A methionine in a surface loop, with a phenylalanine and prolines nearby, marks this site on a MaoC/PaaZ C-terminal domain-containing protein from Micrococcales. The binder is a nanobody. Nothing here has been tested in a laboratory: all structures and effects on binding are model predictions.

Target, possibly one domain of the protein: MTTAPLRTPANTPELVPGASIGDWTRETGLDTWNRFAAVNDEFVPIHMDADAGRAAGMPGAFGQGNLLVSYLHAAVRNWMGESGRILEVSAQFRKPNTKGSITAGGTIIEVTGTDAGTEVLLELWLRDAAGADLAPGTARVLFA

Starting nanobody: EVQLVESGGGLVQAGGSLRLSCVASGITLSDFLTAWYRQPPGNERDWVATIFYEQTYYADSVKGRFTVSRDNAKNTLYLQMNSLEPEDTATYYCWDFDRNIWGQGTLVTVSS

This is the structural model for those sequences.
Amino acid sequence: MTTAPLRTPANTPELVPGASIGDWTRETGLDTWNRFAAVNDEFVPIHMDADAGRAAGMPGAFGQGNLLVSYLHAAVRNWMGESGRILEVSAQFRKPNTKGSITAGGTIIEVTGTDAGTEVLLELWLRDAAGADLAPGTARVLFA
Amino acid sequence: EVQLVESGGGLVQAGGSLRLSCVASGITLSDFLTAWYRQPPGNERDWVATIFYEQTYYADSVKGRFTVSRDNAKNTLYLQMNSLEPEDTATYYCWDFDRNIWGQGTLVTVSS
Repeated sequence: MTTAPLRTPANTPELVPGASIGDWTRETGLDTWNRFAAVNDEFVPIHMDADAGRAAGMPGAFGQGNLLVSYLHAAVRNWMGESGRILEVSAQFRKPNTKGSITAGGTIIEVTGTDAGTEVLLELWLRDAAGADLAPGTARVLFA
Repeated sequence: EVQLVESGGGLVQAGGSLRLSCVASGITLSDFLTAWYRQPPGNERDWVATIFYEQTYYADSVKGRFTVSRDNAKNTLYLQMNSLEPEDTATYYCWDFDRNIWGQGTLVTVSS
């Protein structure tokens, strides 16, 4: 017996608790972090220069916290398409982003009918190549 | 205004322990990157320990003897220093990356 999805255009995800939002992967490194700094007009040496990172006691340069939040946001946008609207994305930072592959993903925790439409609560993660979660988080998405 | 204030320094015998505190006011200490540095008499500041998110990093000279921690409820950075040696004699400073500010320092003197 199948529960009808709340929204069912082609390629629209089924809004069911437990469903995955799919994986969203990017390669990050010094070029990524320098591009992010330039776009945001925020030139912070520990994100842009390996020697500056090491002088602060880090293994080298590392990714910005706002970059990690932007990746979680992008994963949600990629999943929801044009059908949804992000109400909130939040995260706790646990480990720095170092050079390599990182993958954002998540699962649907709750689906709630409201006067404004269908609200979906997501659990989110951002994992490095070793599988460690750099930024566990949540998102709230509205499908009108 | 914005301040970082170190405390807990003093005179201690070799082999002893001290706990330094760095209390922030006018800002919330970030969970981002905060650190301890020290300046031995007549020398430049040396990095000691960093706390960044839930990770800690230490200079080789203090590994196993010093522990950095942060209490967000008290807006305070700590440095627990054990097995102190005369070479640890220095003024200890805390540093907050987000605002690029330093404390005034607290003097630690380790007698032989």

Numbering is sequential along each chain, not by an antibody scheme. Initially, the nanobody's CDR2 loop lies against target Met58, Phe62 and Phe93 through Pro96, while CDR1 and CDR3 reach target Ile46. Each variant mutates the nanobody in the best design so far and is compared with that design.

## Variant 1

Problem: What does mutating phenylalanine 97 to tyrosine do in CDR3?

Solution: It is predicted to be beneficial and is kept. Both rings rest on target Val44 and Ile46. Binder Thr50 gains contact with target Gly57, while binder Leu33 loses target Phe62. The hydroxyl has no evident partner, so the contacts leave the gain unexplained.

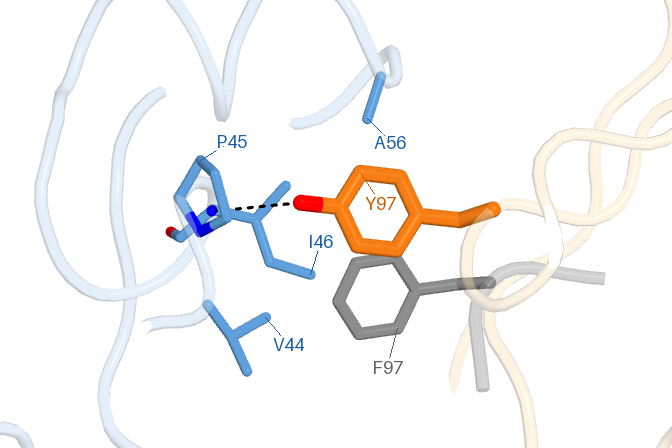
Phenylalanine 97 to tyrosine near target Val44 and Ile46, with the old side chain gray, the new one orange and target residues blue. In every panel, a dashed line is a polar contact in that particular model; a bond that most other predictions lack is treated as absent in the text.

## Variant 2

Problem: How does phenylalanine 52 to leucine, in CDR2, fare?

Solution: This variant is a better predicted binder and becomes the best design so far. Leucine keeps the ring's contacts with target Met58, Phe62 and Pro96, and the previous shifts at binder Leu33 and Thr50 reverse. A smaller hydrophobic group may fit this patch more comfortably.

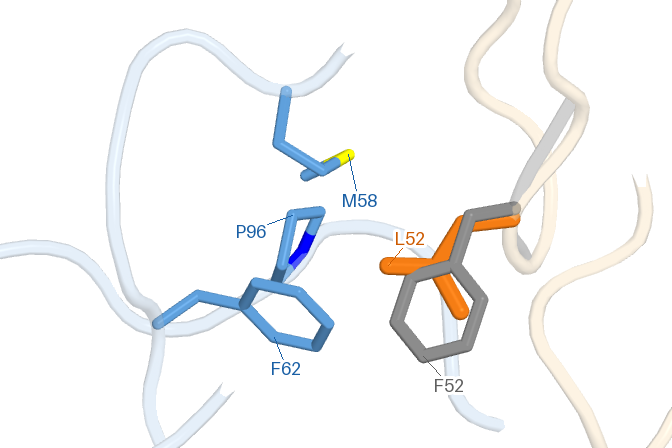
Phenylalanine 52 to leucine beside target Met58, Phe62 and Pro96.

## Variant 3

Problem: What follows from threonine 34 to valine in CDR1 plus aspartate 98 to lysine in CDR3?

Solution: The pair is predicted to improve binding, and both are carried forward. Neither position steadily touches the target, before or after. Binder Phe32, however, gains target His47 and Phe62, as binder Leu33 releases Phe62. The effect may be indirect, through loop shape, and neither mutation can be credited alone.

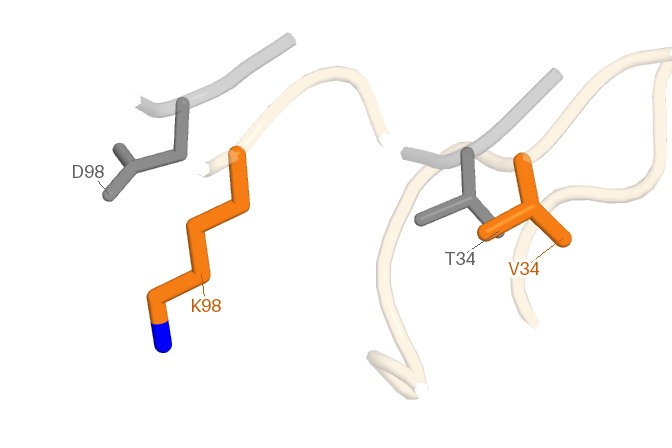
Threonine 34 to valine and aspartate 98 to lysine, with no target residue near enough to draw.

## Variant 4

Problem: What happens with tyrosine 57 to serine in CDR2 and tyrosine 97 to leucine in CDR3?

Solution: The result is expected to be a much weaker binder. Serine gives up target Met58 and Pro59 and only grazes Ala56 and Gly57. Leucine keeps target Ile46 but trades Val44 for Ala56. Binder Phe32 also loses target His47 and Phe62, suggesting that removing both rings unsettles the wider interface.

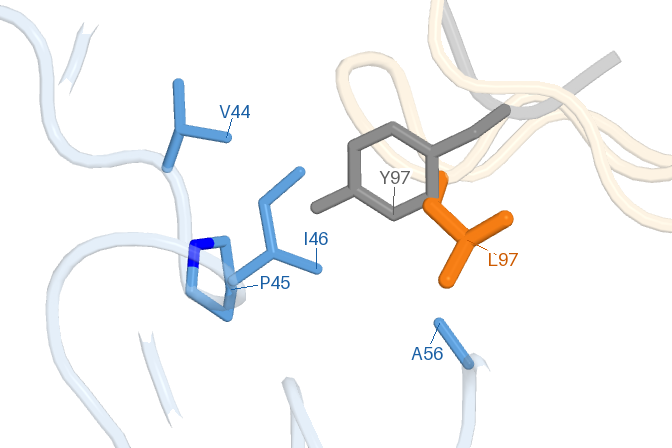
Tyrosine 97 to leucine near target Val44, Ile46 and Ala56.

## Variant 5

Problem: How does tyrosine 57 to phenylalanine compare?

Solution: It is computed to be unfavorable. The ring still covers target Met58 and Pro59, but binder Gln55 slips off target Lys95. The missing hydroxyl might help position CDR2, although no hydrogen bond from it to the target is evident.

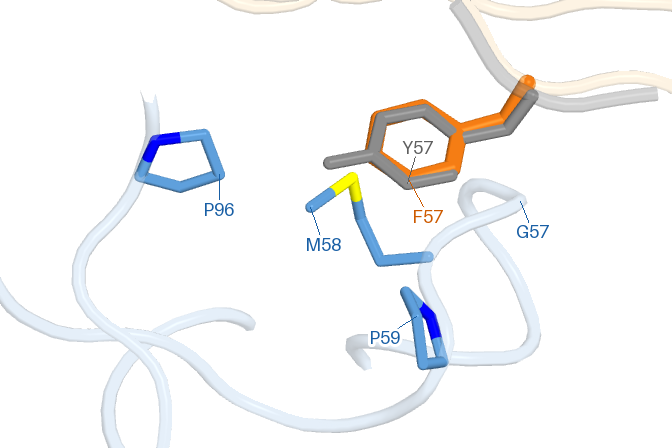
Tyrosine 57 to phenylalanine beside target Met58 and Pro59.

## Variant 6

Problem: What comes of phenylalanine 32 to tyrosine in CDR1 with tyrosine 97 to phenylalanine?

Solution: Together they are predicted to be strongly deleterious. Position 32 loses its hold on target Ile46, His47 and Phe62, perhaps because a hydroxyl is hard to accommodate there. Position 97 keeps target Val44 and Ile46 but undoes an earlier favorable mutation, so both may contribute.

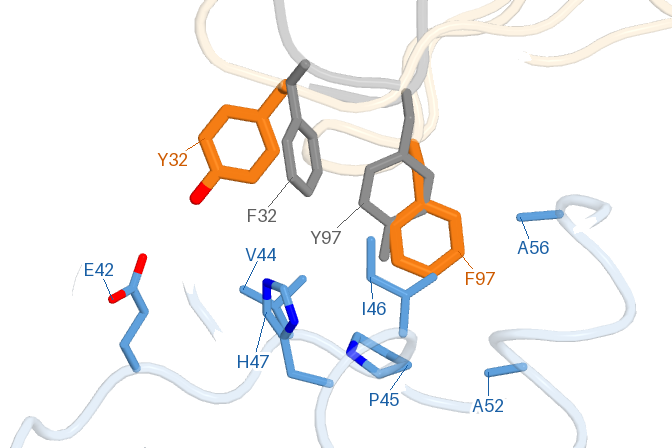
Phenylalanine 32 to tyrosine and tyrosine 97 to phenylalanine around target Val44, Ile46 and His47.

## Variant 7

Problem: What is the effect of leucine 33 to alanine in CDR1?

Solution: The mutation is predicted to impair binding. Leucine lies against target Ala56 and Met58, which a lone methyl group apparently cannot reach. Binder Trp47 and Tyr97 pick up target Ala56, but binder Phe32 loses target His47 and Phe62.

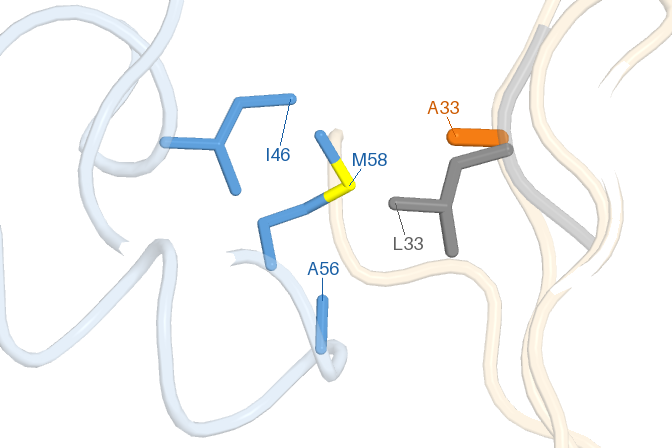
Leucine 33 to alanine near target Ile46, Ala56 and Met58.

## Variant 8

Problem: How does the design respond to tyrosine 53 to methionine in CDR2?

Solution: It becomes a far poorer predicted binder. Methionine touches the same target stretch as tyrosine, Phe93, Arg94, Lys95 and Pro96, so lost contacts are not the explanation. A broad, rigid ring may cover this loop better than a flexible chain.

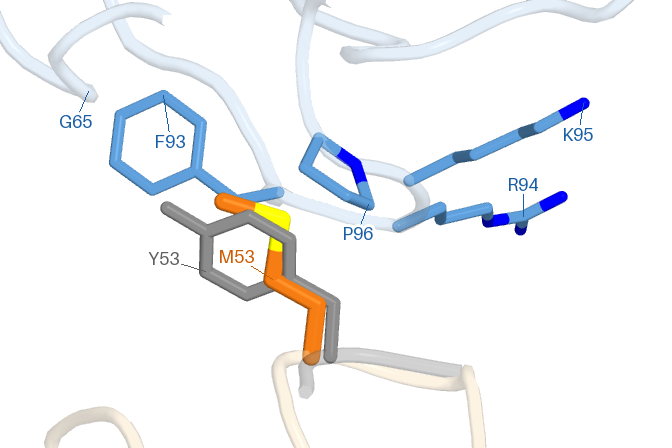
Tyrosine 53 to methionine along target Phe93 through Pro96.

## Variant 9

Problem: What does tyrosine 57 to serine do by itself?

Solution: A weaker binder is expected. Serine exchanges packing on target Met58 and Pro59 for a hydrogen bond to the backbone of target Gly57, and binder Gln55 loses target Lys95. The drop is smaller than in variant 4, implying that Leu97 adds to the damage there.

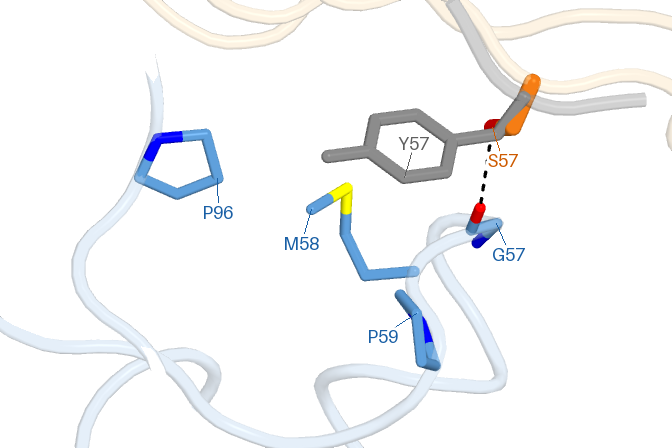
Tyrosine 57 to serine near target Gly57, Met58 and Pro59.

## Variant 10

Problem: What results from threonine 50 to phenylalanine in CDR2?

Solution: The change is computed to be highly unfavorable. Threonine hydrogen-bonds to the backbone of target Ala56, whereas the variant has no reliable placement on the target. Phenylalanine lacks the hydroxyl and is probably too bulky.

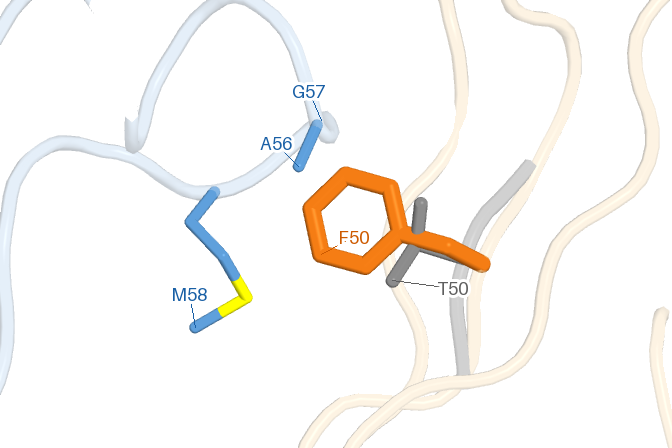
Threonine 50 to phenylalanine, overlaid on the earlier design's pose, near target Ala56, Gly57 and Met58.

## Variant 11

Problem: How does phenylalanine 32 to isoleucine turn out?

Solution: It is predicted to impair binding severely. The ring's contacts with target Ile46, His47 and Phe62 disappear, and binder Leu33 shifts from target Ala56 toward Ile46 and Phe62. Since tyrosine also loses contact here, the site seems to need both the ring's shape and its nonpolar tip.

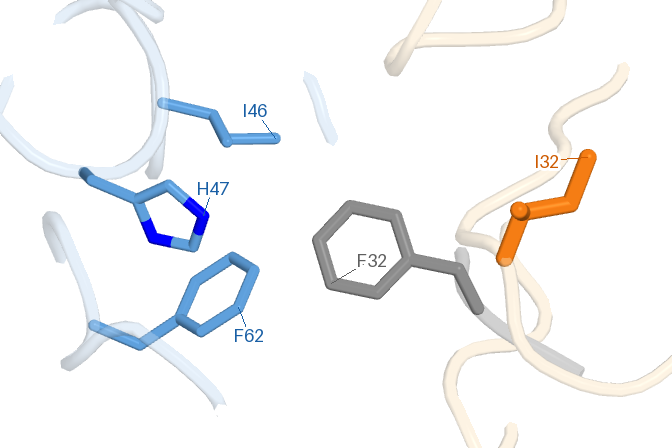
Phenylalanine 32 to isoleucine near target Ile46, His47 and Phe62.

## Variant 12

Problem: What happens on combining leucine 33 to aspartate with tyrosine 53 to lysine?

Solution: The combination is predicted to be very deleterious, and its pose is uncertain. Aspartate puts a charge where leucine meets nonpolar target Ala56 and Met58. Lysine replaces the ring lying along target Arg94 and Lys95, which could repel it. Either could be responsible.

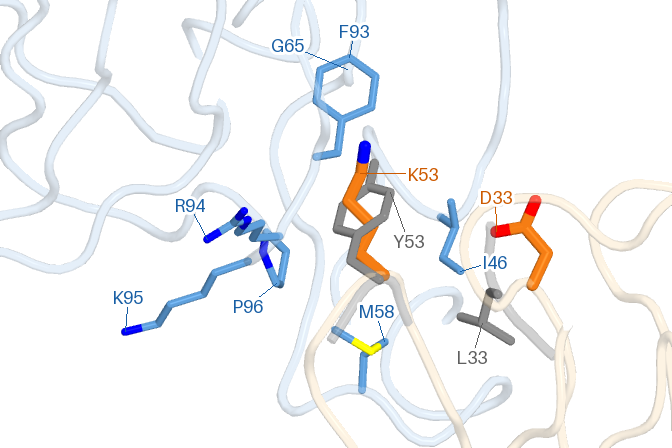
Leucine 33 to aspartate and tyrosine 53 to lysine, overlaid on the earlier pose, near target Met58 and Phe93 through Pro96.

## Variant 13

Problem: How do leucine 52 to tyrosine and tyrosine 57 to leucine fare together?

Solution: They give a much poorer predicted binder, with no dependable docking position. Tyrosine may crowd target Met58, Phe62 and Pro96, where leucine already outperforms phenylalanine. The ring over target Met58 and Pro59 also goes, so the effects cannot be separated.

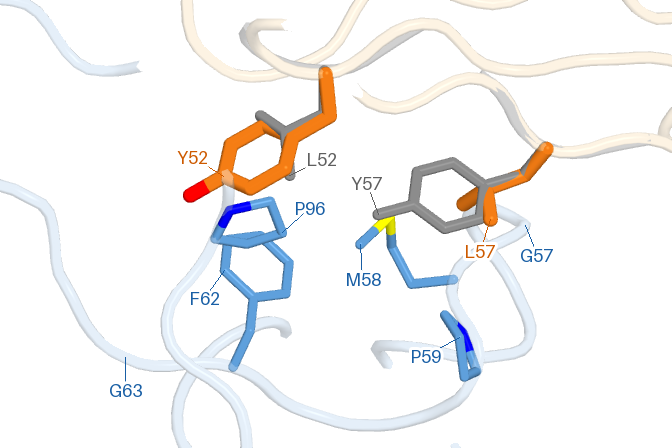
Leucine 52 to tyrosine and tyrosine 57 to leucine, overlaid on the earlier pose, around target Met58, Pro59 and Phe62.

## Variant 14

Problem: What is the outcome of threonine 50 to isoleucine?

Solution: This is expected to be a far weaker binder, and it cannot be placed with confidence. Isoleucine branches like threonine but is larger and has no hydroxyl for the backbone of target Ala56. As with phenylalanine, lost hydrogen bonding, crowding or both could be the cause.

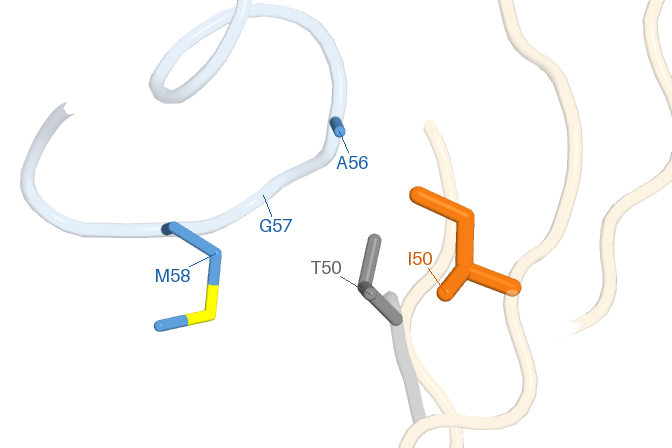
Threonine 50 to isoleucine near target Ala56, Gly57 and Met58.

## Variant 15

Problem: What follows from threonine 50 to leucine with glutamine 55 to tryptophan, both in CDR2?

Solution: The pair is computed to be strongly unfavorable, and no convincing pose emerges. Leucine cannot replace threonine's hydrogen bond to target Ala56, which may be cause enough. That leaves open whether tryptophan suits glutamine's place against target Lys95 and Pro96.

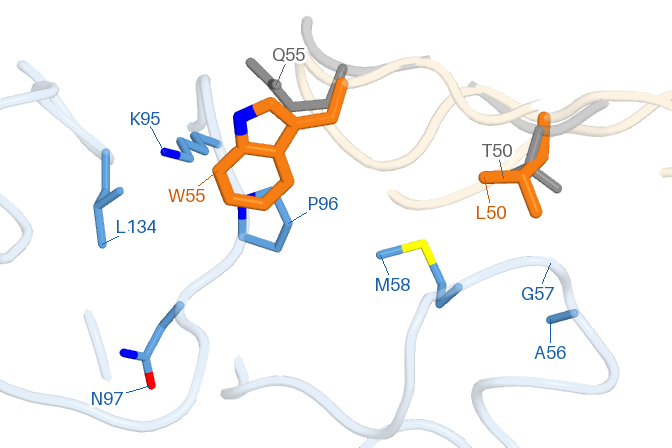
Threonine 50 to leucine and glutamine 55 to tryptophan, overlaid on the earlier pose, near target Ala56, Lys95 and Pro96.

## Variant 16

Problem: What do tyrosine 57 to leucine and tyrosine 97 to asparagine do?

Solution: They are predicted to impair binding greatly. Leucine retains target Met58 but not Pro59, and asparagine retains target Ile46 but not Val44. Binder Leu33 also loses target Met58. Each shorter side chain seems to cover only part of a hydrophobic patch that tyrosine spans.

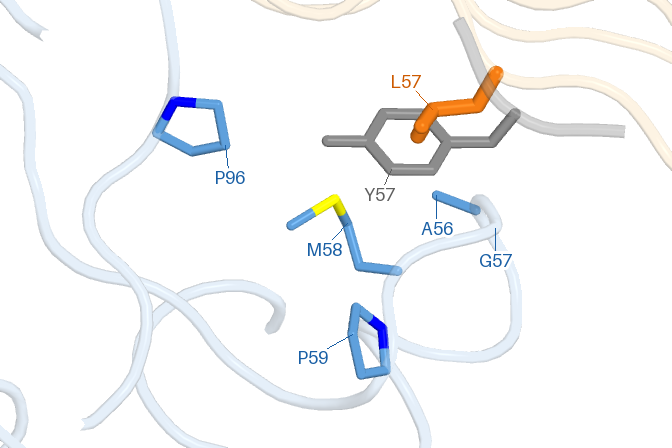
Tyrosine 57 to leucine beside target Met58 and Pro59.

## Variant 17

Problem: What comes of tyrosine 57 to arginine with tryptophan 95 to tyrosine in CDR3?

Solution: This variant is a far poorer predicted binder. Arginine leaves target Met58 and Pro59 for Gly57, and position 95 loses tryptophan's contact with target Ala56. Binder Phe32 also loses target His47 and Phe62. The charge, the smaller ring or both may disturb the packing.

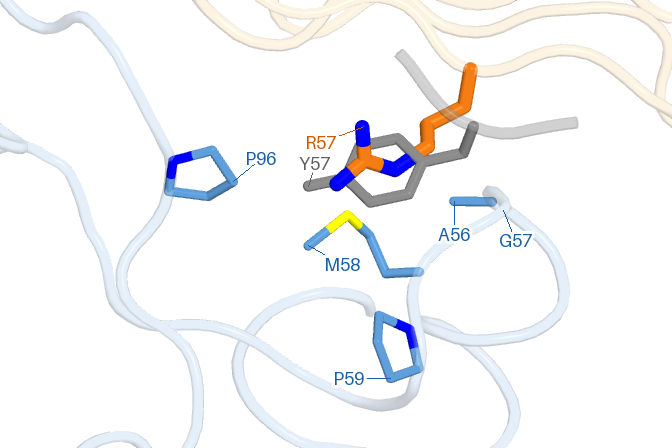
Tyrosine 57 to arginine near target Gly57, Met58 and Pro59.

## What the target wants

The best design overall is variant 3, carrying phenylalanine 97 to tyrosine, phenylalanine 52 to leucine, threonine 34 to valine and aspartate 98 to lysine. It is expected to be a much stronger binder than the starting nanobody, and its interface is modelled with confidence.

Final sequence: EVQLVESGGGLVQAGGSLRLSCVASGITLSDFLVAWYRQPPGNERDWVATILYEQTYYADSVKGRFTVSRDNAKNTLYLQMNSLEPEDTATYYCWDYKRNIWGQGTLVTVSS

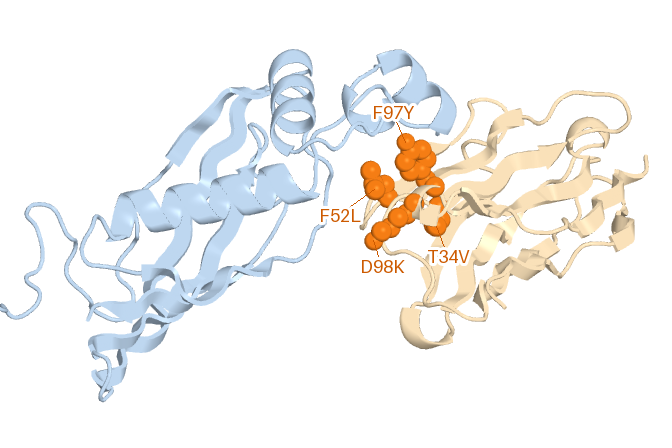
The final complex, with the target pale blue, the binder pale orange and side chains that differ from the start as orange spheres.

The predictions favor closely fitted hydrophobic packing around target Met58, supplied by binder Leu33, Leu52 and Tyr57. They also favor particular rings on the binder: Phe32 against target Ile46, His47 and Phe62, Tyr53 along target Phe93 through Pro96, and Tyr97 on target Val44 and Ile46.

Small, polar binder Thr50 appears to anchor the backbone of target Ala56. Binder Tyr37 hydrogen-bonds to the backbone of target Ala55, and binder Glu54 forms a backbone hydrogen bond and a salt bridge with target Arg94, though neither binder residue is varied here.

The predictions argue against larger nonpolar side chains at binder position 50, shrinking Leu33, and replacing the rings at 32, 53 or 57, even with similar residues. Charges on the hydrophobic contacts also look unpromising, although they appear only in paired mutations.